# Antibody Fv variants against a bacterial restriction endonuclease

The target is a bacterial restriction endonuclease, or one domain of it: MKFVTSFKIGQVVSNNDIVSEFKVGNMGGMRRSLTTGTLVIIADHTKSLYDDKYYNQEIHYTGMGKYGDQVLKSQNRTLAESNTNGVEVHLFEVFEPKKYTYQGIVKLVDEPYQEVQKDENKIPRKVWIFPLKKIQYIEEK

Starting Fv, numbered sequentially along each chain: VH: QVQLVQSGAEVKKPGASVKVSCKAFGYTFTLHYIHWVRQAPGQGLEWVGWIFGTFGTARYAQKFQGRVTMTRDTSISTAYMELSRLRSDDTAVYYCARLQRLGHTLAIYYWGQGTMVTVSS VL: DIQMTQSPSSVSASVGDRVTIACQASQSVDDYLNWYQQRPGKAPQLLIYKASNLASGVPSRFSGSGSGTDFTLTINSLQPEDFATYYCQQYDDMRYTFGGGTKLEIK

Co-folded model of the target and the binder:
Amino acid sequence: MKFVTSFKIGQVVSNNDIVSEFKVGNMGGMRRSLTTGTLVIIADHTKSLYDDKYYNQEIHYTGMGKYGDQVLKSQNRTLAESNTNGVEVHLFEVFEPKKYTYQGIVKLVDEPYQEVQKDENKIPRKVWIFPLKKIQYIEEK
Amino acid sequence: QVQLVQSGAEVKKPGASVKVSCKAFGYTFTLHYIHWVRQAPGQGLEWVGWIFGTFGTARYAQKFQGRVTMTRDTSISTAYMELSRLRSDDTAVYYCARLQRLGHTLAIYYWGQGTMVTVSS
Amino acid sequence: DIQMTQSPSSVSASVGDRVTIACQASQSVDDYLNWYQQRPGKAPQLLIYKASNLASGVPSRFSGSGSGTDFTLTINSLQPEDFATYYCQQYDDMRYTFGGGTKLEIK
């Protein structure tokens, strides 16, 4: 049975609304639910910990791992394998604290790659970057 | 410097299997995908599939689904492609390849030397 | 899998000519399309990535255009080294498909 969210693209919800709708945890930038078969990812523009970049209609999403070189484990692995593992990825963007804007389903459209980014203490480390495209942009083409 | 070195030429009969190896040098094998691309004599390029070094997760072109298996051995930085139930039209040079980052995307850039597989009676 | 149809399958041209090679996808691939050049007995070399971007070291006489389903490789003022086979290749959704190739021969 395929999970279908009641959220509309552009709808602003709370953290608790995400937890209830997707059956995910209430913390972290990537939240996996086996119950809904989804991965919720949060791009929080109010924080500087992860340097997500936008290129045309792609978001190059930075993986999880606060310090040190990131590894493809846990939800980084889930996202890296999202084109073969059946997990549907849902993006929320945060432009104001505690307000999550639903941006719809995203898909991995290129191979993940590494780059160096500084952590919050200005210490360089390797991070994983996931090239994702919103399904809305895919359908509008 | 990135280098991909493949196993030697193979001659097989129809119905047999072939396993081609691709040993990687000059980079961290587990952090990259290895692609397999073949080319029959006088014909075009044909993507067979890819395998990711860390997980061994693979994806195959529809044409080869059910006949191809890609594996790897991370301890020796080597990828493998096995093609079963060989037919004469599987006669081709089989390349392994790796992508290189170019700006904000990746494209196939590093190629092995190719492995000729000949399928004949 | 997405089918890539390349035309023409071969073309004869003279040094200095302008040549246009077309590539058509069976469904939209946005701009997830590369072009490769292959000389006889050699592995392919990347020419154009993401539909229109020249790879490093590729002469400016090469250009790529298009998006969605219809793509074009143009070679302005052919040089002797340009006589080779050219392939388009799509990678939408990390599924890879090559076109059938276009052999460019000296007239």

All structures and binding changes here are computed predictions, not experimental observations.

## 1. VH positions 59 and 99

Once VH takes R to T at position 59 and L to E at position 99, the Fv is predicted to bind far more loosely. In the parent sequence, VH R59 hydrogen-bonds to the backbone of target N83, and VH L99 rests against target E111.

The variant cannot be placed reliably on the target. A glutamate beside E111 would plausibly be repelled, and threonine may not reach N83, but either mutation could be responsible. Neither is kept.

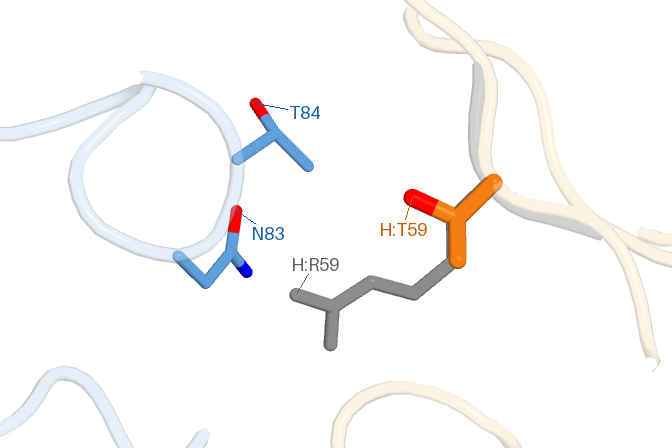
VH R to T at position 59, overlaid on the parent pose, with the old side chain gray, the new one orange and target N83 and T84 blue. These views use one predicted model apiece and draw its polar contacts as dashes; the discussion ignores those that don't recur across predictions.

## 2. VH positions 55 and 104

Introducing F to Q at position 55 and H to V at position 104, both in VH, is expected to lower binding sharply. VH F55 lies across target L72, R77 and E81, while VH H104 meets target Y55.

No dependable complex emerges, so it is only an inference that removing both rings costs too much packing surface. The parent sequence stays.

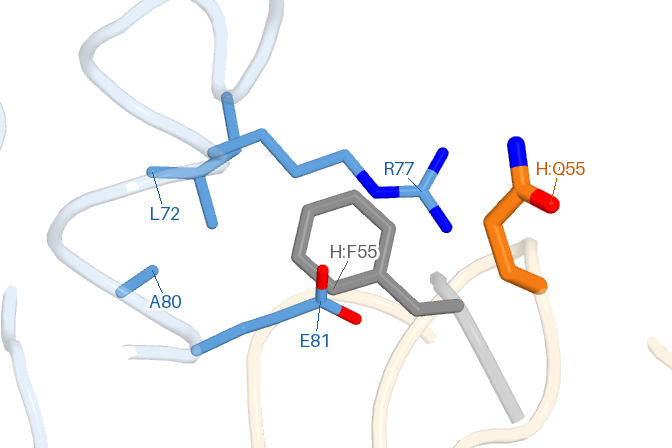
VH F to Q at position 55, overlaid on the parent pose near target L72, R77, A80 and E81.

## 3. VH positions 31 and 99

The VH variant with L to T at position 31 and L to S at position 99 shows a large computed loss in affinity. VH L31 normally sits against target Q114 and W128, and VH L99 against target E111.

Smaller polar side chains probably cover these surfaces poorly, although the variant's binding geometry is uncertain. Both mutations are dropped.

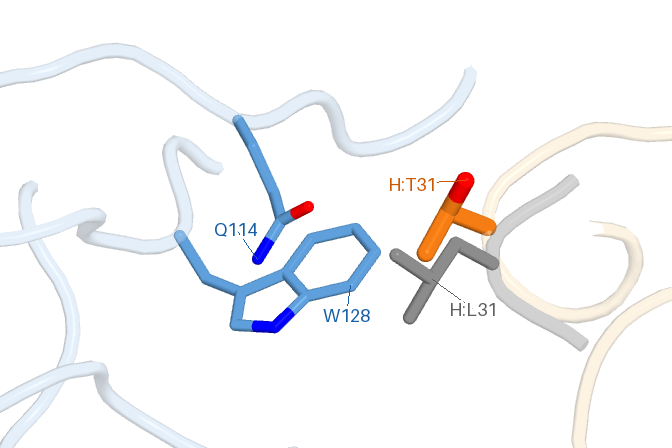
VH L to T at position 31, overlaid on the parent pose beside target Q114 and W128.

## 4. VH position 106 and VL position 92

As for L to M at position 106 of VH with D to L at position 92 of VL, the pair greatly improves predicted affinity. VH M106 keeps the backbone hydrogen bond to target D110 and the contact with E111, and now also leans on D110. VL D92 has no stable partner, whereas leucine reaches target I138.

The added packing may outweigh the hydrogen bonds lost from VH R59 to target N83 and from VH R101 to target Y113. Neither mutation can be credited alone, and both enter the parent sequence.

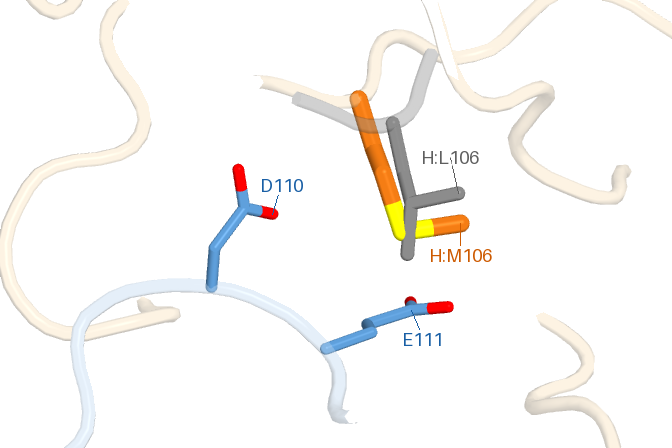
VH L to M at position 106, with target D110 and E111.

## 5. VH position 55 and VL position 32

With F to T at position 55 of VH and Y to R at position 32 of VL, modelled binding becomes much looser. The mutations remove the VH ring covering target L72, R77 and E81, and the VL tyrosine that hydrogen-bonds to target E58 and lies against V109 and K133.

Arginine might be repelled by K133, and threonine offers less surface, but there is no trustworthy pose to check either idea. Neither carries forward.

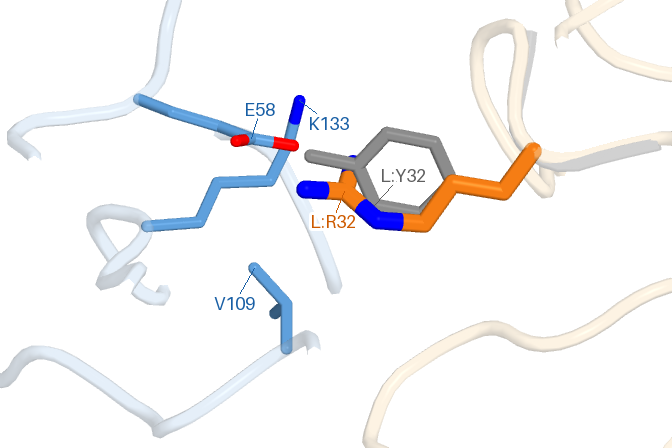
VL Y to R at position 32, overlaid on the parent pose near target E58, V109 and K133.

## 6. VH position 59 and VL position 91

Introducing R to Y at position 59 of VH and Y to I at position 91 of VL is predicted to lower binding substantially. Locally, little changes: VH residue 59 still meets target T84, and VL residue 91 still only grazes target V109 and D110.

Elsewhere, VH R101 loses a salt bridge to target E115, while VH W50 and VL M94 lose contact with target N83 and V109, respectively. The damage may therefore be indirect. The parent sequence is retained.

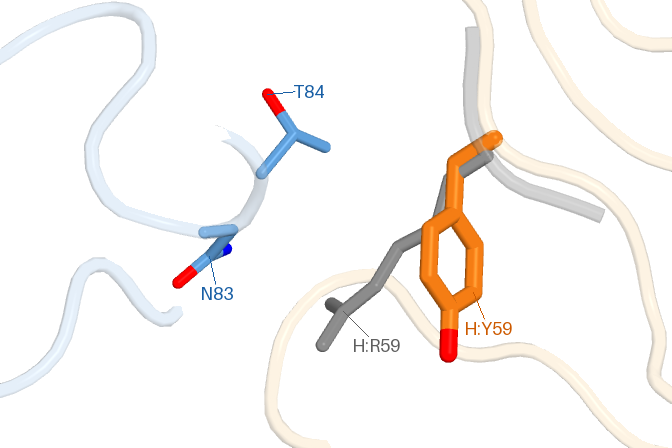
VH R to Y at position 59, with target N83 and T84.

## 7. VH position 106

The variant with M to S at position 106 of VH gives a computed gain in affinity. Serine gives up methionine's packing against target D110 and E111, but keeps the backbone hydrogen bond to D110 and adds one from its side chain. A small hydroxyl appears to suit this carboxylate better than nonpolar bulk.

Target E111 also switches hydrogen-bond partners, from VH H35 to VH H32 and the VH Y33 backbone, while VH T57 lets go of target E81 and T84. VH S106 joins the parent sequence.

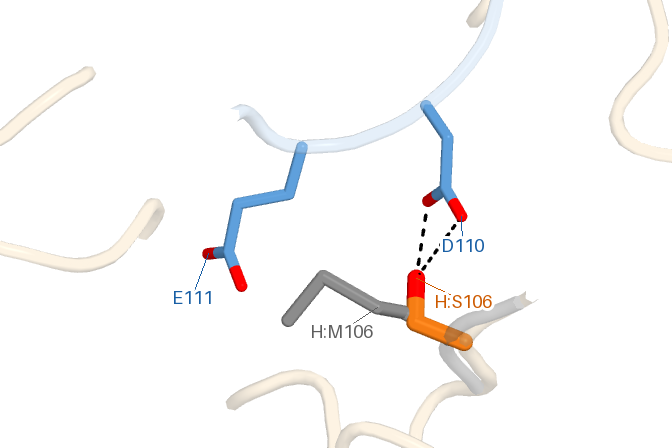
VH M to S at position 106, with target D110 and E111.

## 8. VL position 27

Regarding Q to I at position 27 of VL, predicted affinity stays about where it is. Glutamine has no persistent target contact, and isoleucine merely brushes target E139 and K141. The position seems too peripheral to matter much, and glutamine stays.

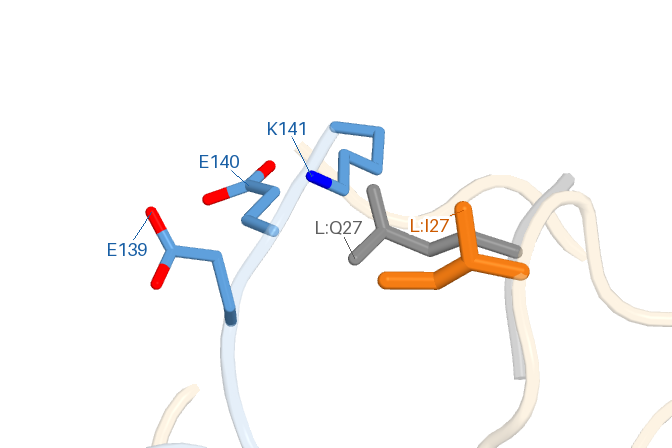
VL Q to I at position 27, with target E139, E140 and K141.

## 9. VH position 55

Once VH carries F to Y at position 55, the Fv is expected to bind much as before. The ring still covers target L72, R77 and E81, and its hydroxyl bonds to the L72 backbone, but contact with A80 goes. The new bond may only repay the cost of stripping water from the hydroxyl. The mutation is not kept.

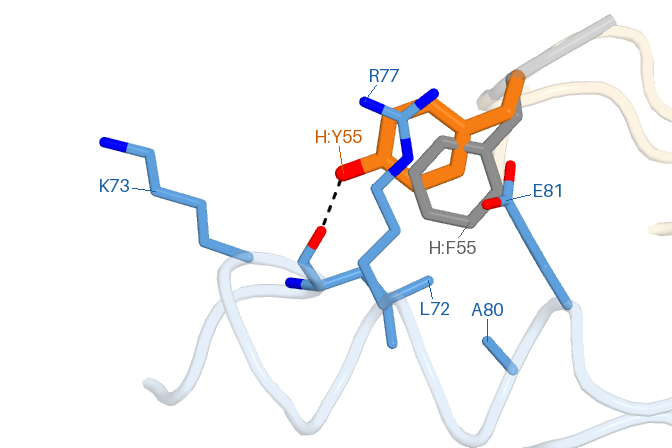
VH F to Y at position 55, with target L72, K73, R77, A80 and E81.

## 10. VL positions 92 and 93

Introducing L to V at position 92 and D to S at position 93 in VL lowers modelled binding. VL L92 touches target K133 and I138, which the shorter valine no longer holds. VL D93 forms a salt bridge with target K107, whereas serine just skims I138.

Either loss could explain the decline, as could VH W50 leaving target N83. The parent sequence stands.

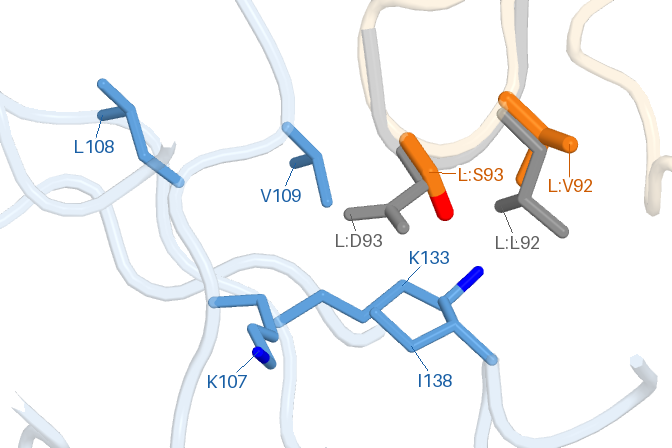
VL L to V at position 92 and D to S at position 93, with target K107, L108, V109, K133 and I138.

## 11. VH position 55 and VL position 91

Combining F to L at position 55 of VH with Y to I at position 91 of VL yields a predicted gain in affinity. Leucine retains contact with target L72, R77 and E81, though not A80. VL residue 91 remains at the fringe of target V109.

Other VH residues pick up contacts: L31 with target Q114, F52 with target W128 and T54 with target L72. Closer seating may compensate for losing the VL D93 salt bridge and a VH R101 hydrogen bond to the target E111 backbone. Both mutations enter the parent sequence, with their separate contributions unknown.

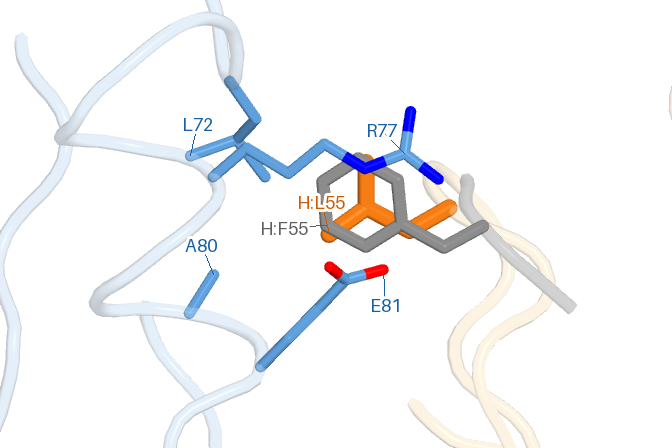
VH F to L at position 55, with target L72, R77, A80 and E81.

## 12. VL position 50

As for K to A at position 50 of VL, it severely weakens computed affinity. Lysine makes only glancing contact with target E58, and alanine has no lasting partner. Target E111 also shifts from VH H32 and Y33 back to VH H35.

The direct contact hardly explains so large a drop, though longer-range attraction between lysine and E58 might contribute. VL K50 is retained.

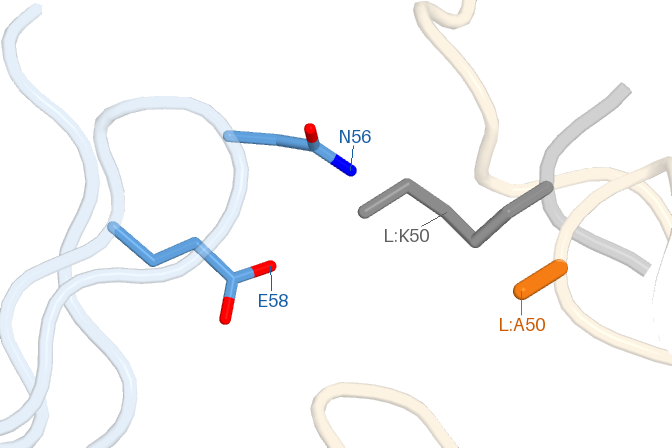
VL K to A at position 50, with target N56 and E58.

## 13. VL positions 30 and 94

With D to E at position 30 and M to L at position 94 in VL, the Fv is predicted to bind about as before. VL E30 preserves the salt bridge to target K133 and adds some packing there. VL L94 covers target L108, V109 and D110, just as methionine does. The chemistry is largely conserved, and the parent sequence is unchanged.

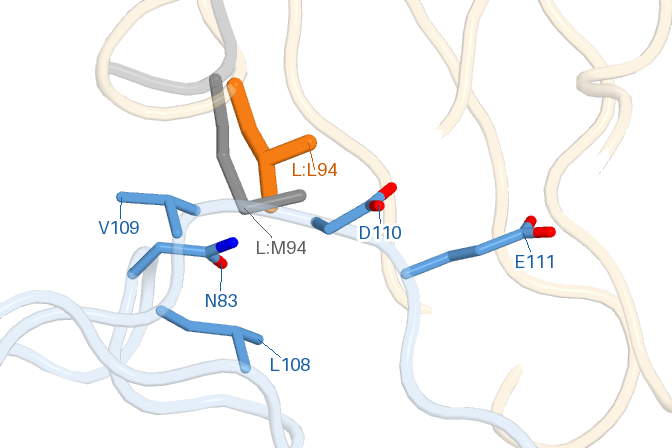
VL M to L at position 94, with target N83, L108, V109, D110 and E111.

## 14. VH positions 33 and 99

Introducing Y to R at position 33 and L to H at position 99 in VH is expected to cut binding drastically. VH Y33 lies against target E111 and P112 and bonds to E111 through its backbone, while VH L99 also touches E111.

The variant has no convincing bound arrangement. Shape may matter more here than offering the glutamate a positive charge. Both mutations are discarded.

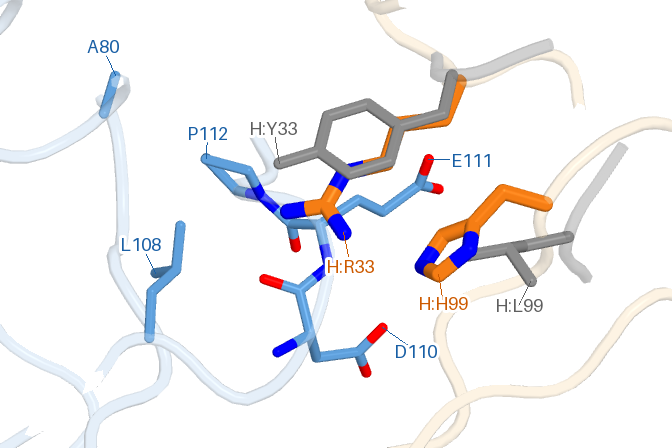
VH Y to R at position 33 and L to H at position 99, overlaid on the parent pose near target D110, E111 and P112.

## 15. VH position 59

On its own, R to Y at position 59 of VH gives essentially no change in predicted affinity. Tyrosine keeps contact with target T84 but loses N83, while VH R101 regains its bond to the target E111 backbone. Arginine stays.

Because VL I91 is already present, this variant contains the pair that fares badly in trial 6. Its effect apparently depends on the surrounding sequence, which now differs at VH positions 55 and 106.

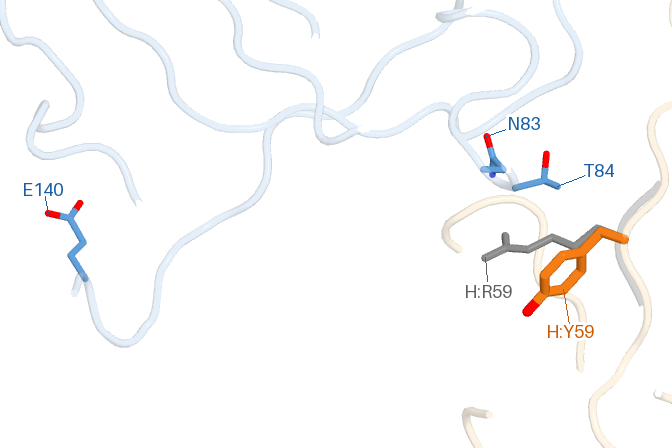
VH R to Y at position 59, with target N83, T84 and E140.

## What the predictions favor

The best design comes from trial 11 and is predicted to bind far better than the start. VH carries F to L at position 55 and L to S at position 106, and VL carries Y to I at position 91 and D to L at position 92.

Final sequence: VH: QVQLVQSGAEVKKPGASVKVSCKAFGYTFTLHYIHWVRQAPGQGLEWVGWIFGTLGTARYAQKFQGRVTMTRDTSISTAYMELSRLRSDDTAVYYCARLQRLGHTSAIYYWGQGTMVTVSS VL: DIQMTQSPSSVSASVGDRVTIACQASQSVDDYLNWYQQRPGKAPQLLIYKASNLASGVPSRFSGSGSGTDFTLTINSLQPEDFATYYCQQILDMRYTFGGGTKLEIK

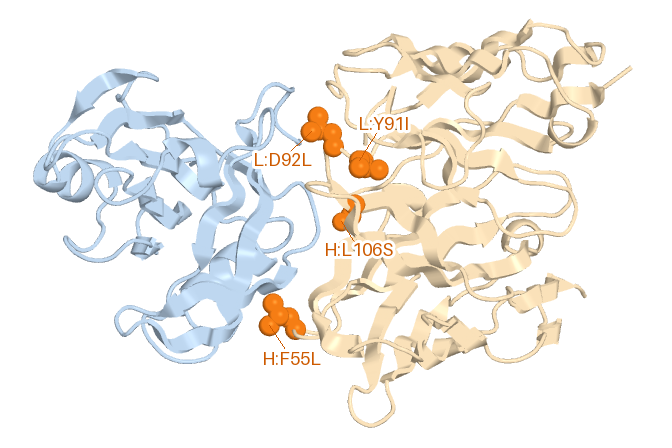
The final complex, with the target pale blue, the Fv pale orange and side chains that differ from the start as orange spheres.

At the target's acidic D110 and E111 loop, the predictions favor a small hydrogen-bond donor at VH 106, supported by VH H32, Y33 and L99. Against target L72, R77 and E81, VH 55 suits leucine or an aromatic ring, while VH L31 covers target Q114 and W128.

In VL, they favor leucine at 92, methionine or leucine at 94 and tyrosine at 32. Charges are best kept complementary, with an acid at VL 30 facing target K133 and lysine at VL 50 near target E58.

They argue against removing that lysine or shortening VL 92 and 93 together. Polar replacements at VH 31 or 99, glutamine or threonine at VH 55, and arginine at VH 33 or VL 32 also look risky, although each is tested only alongside another mutation.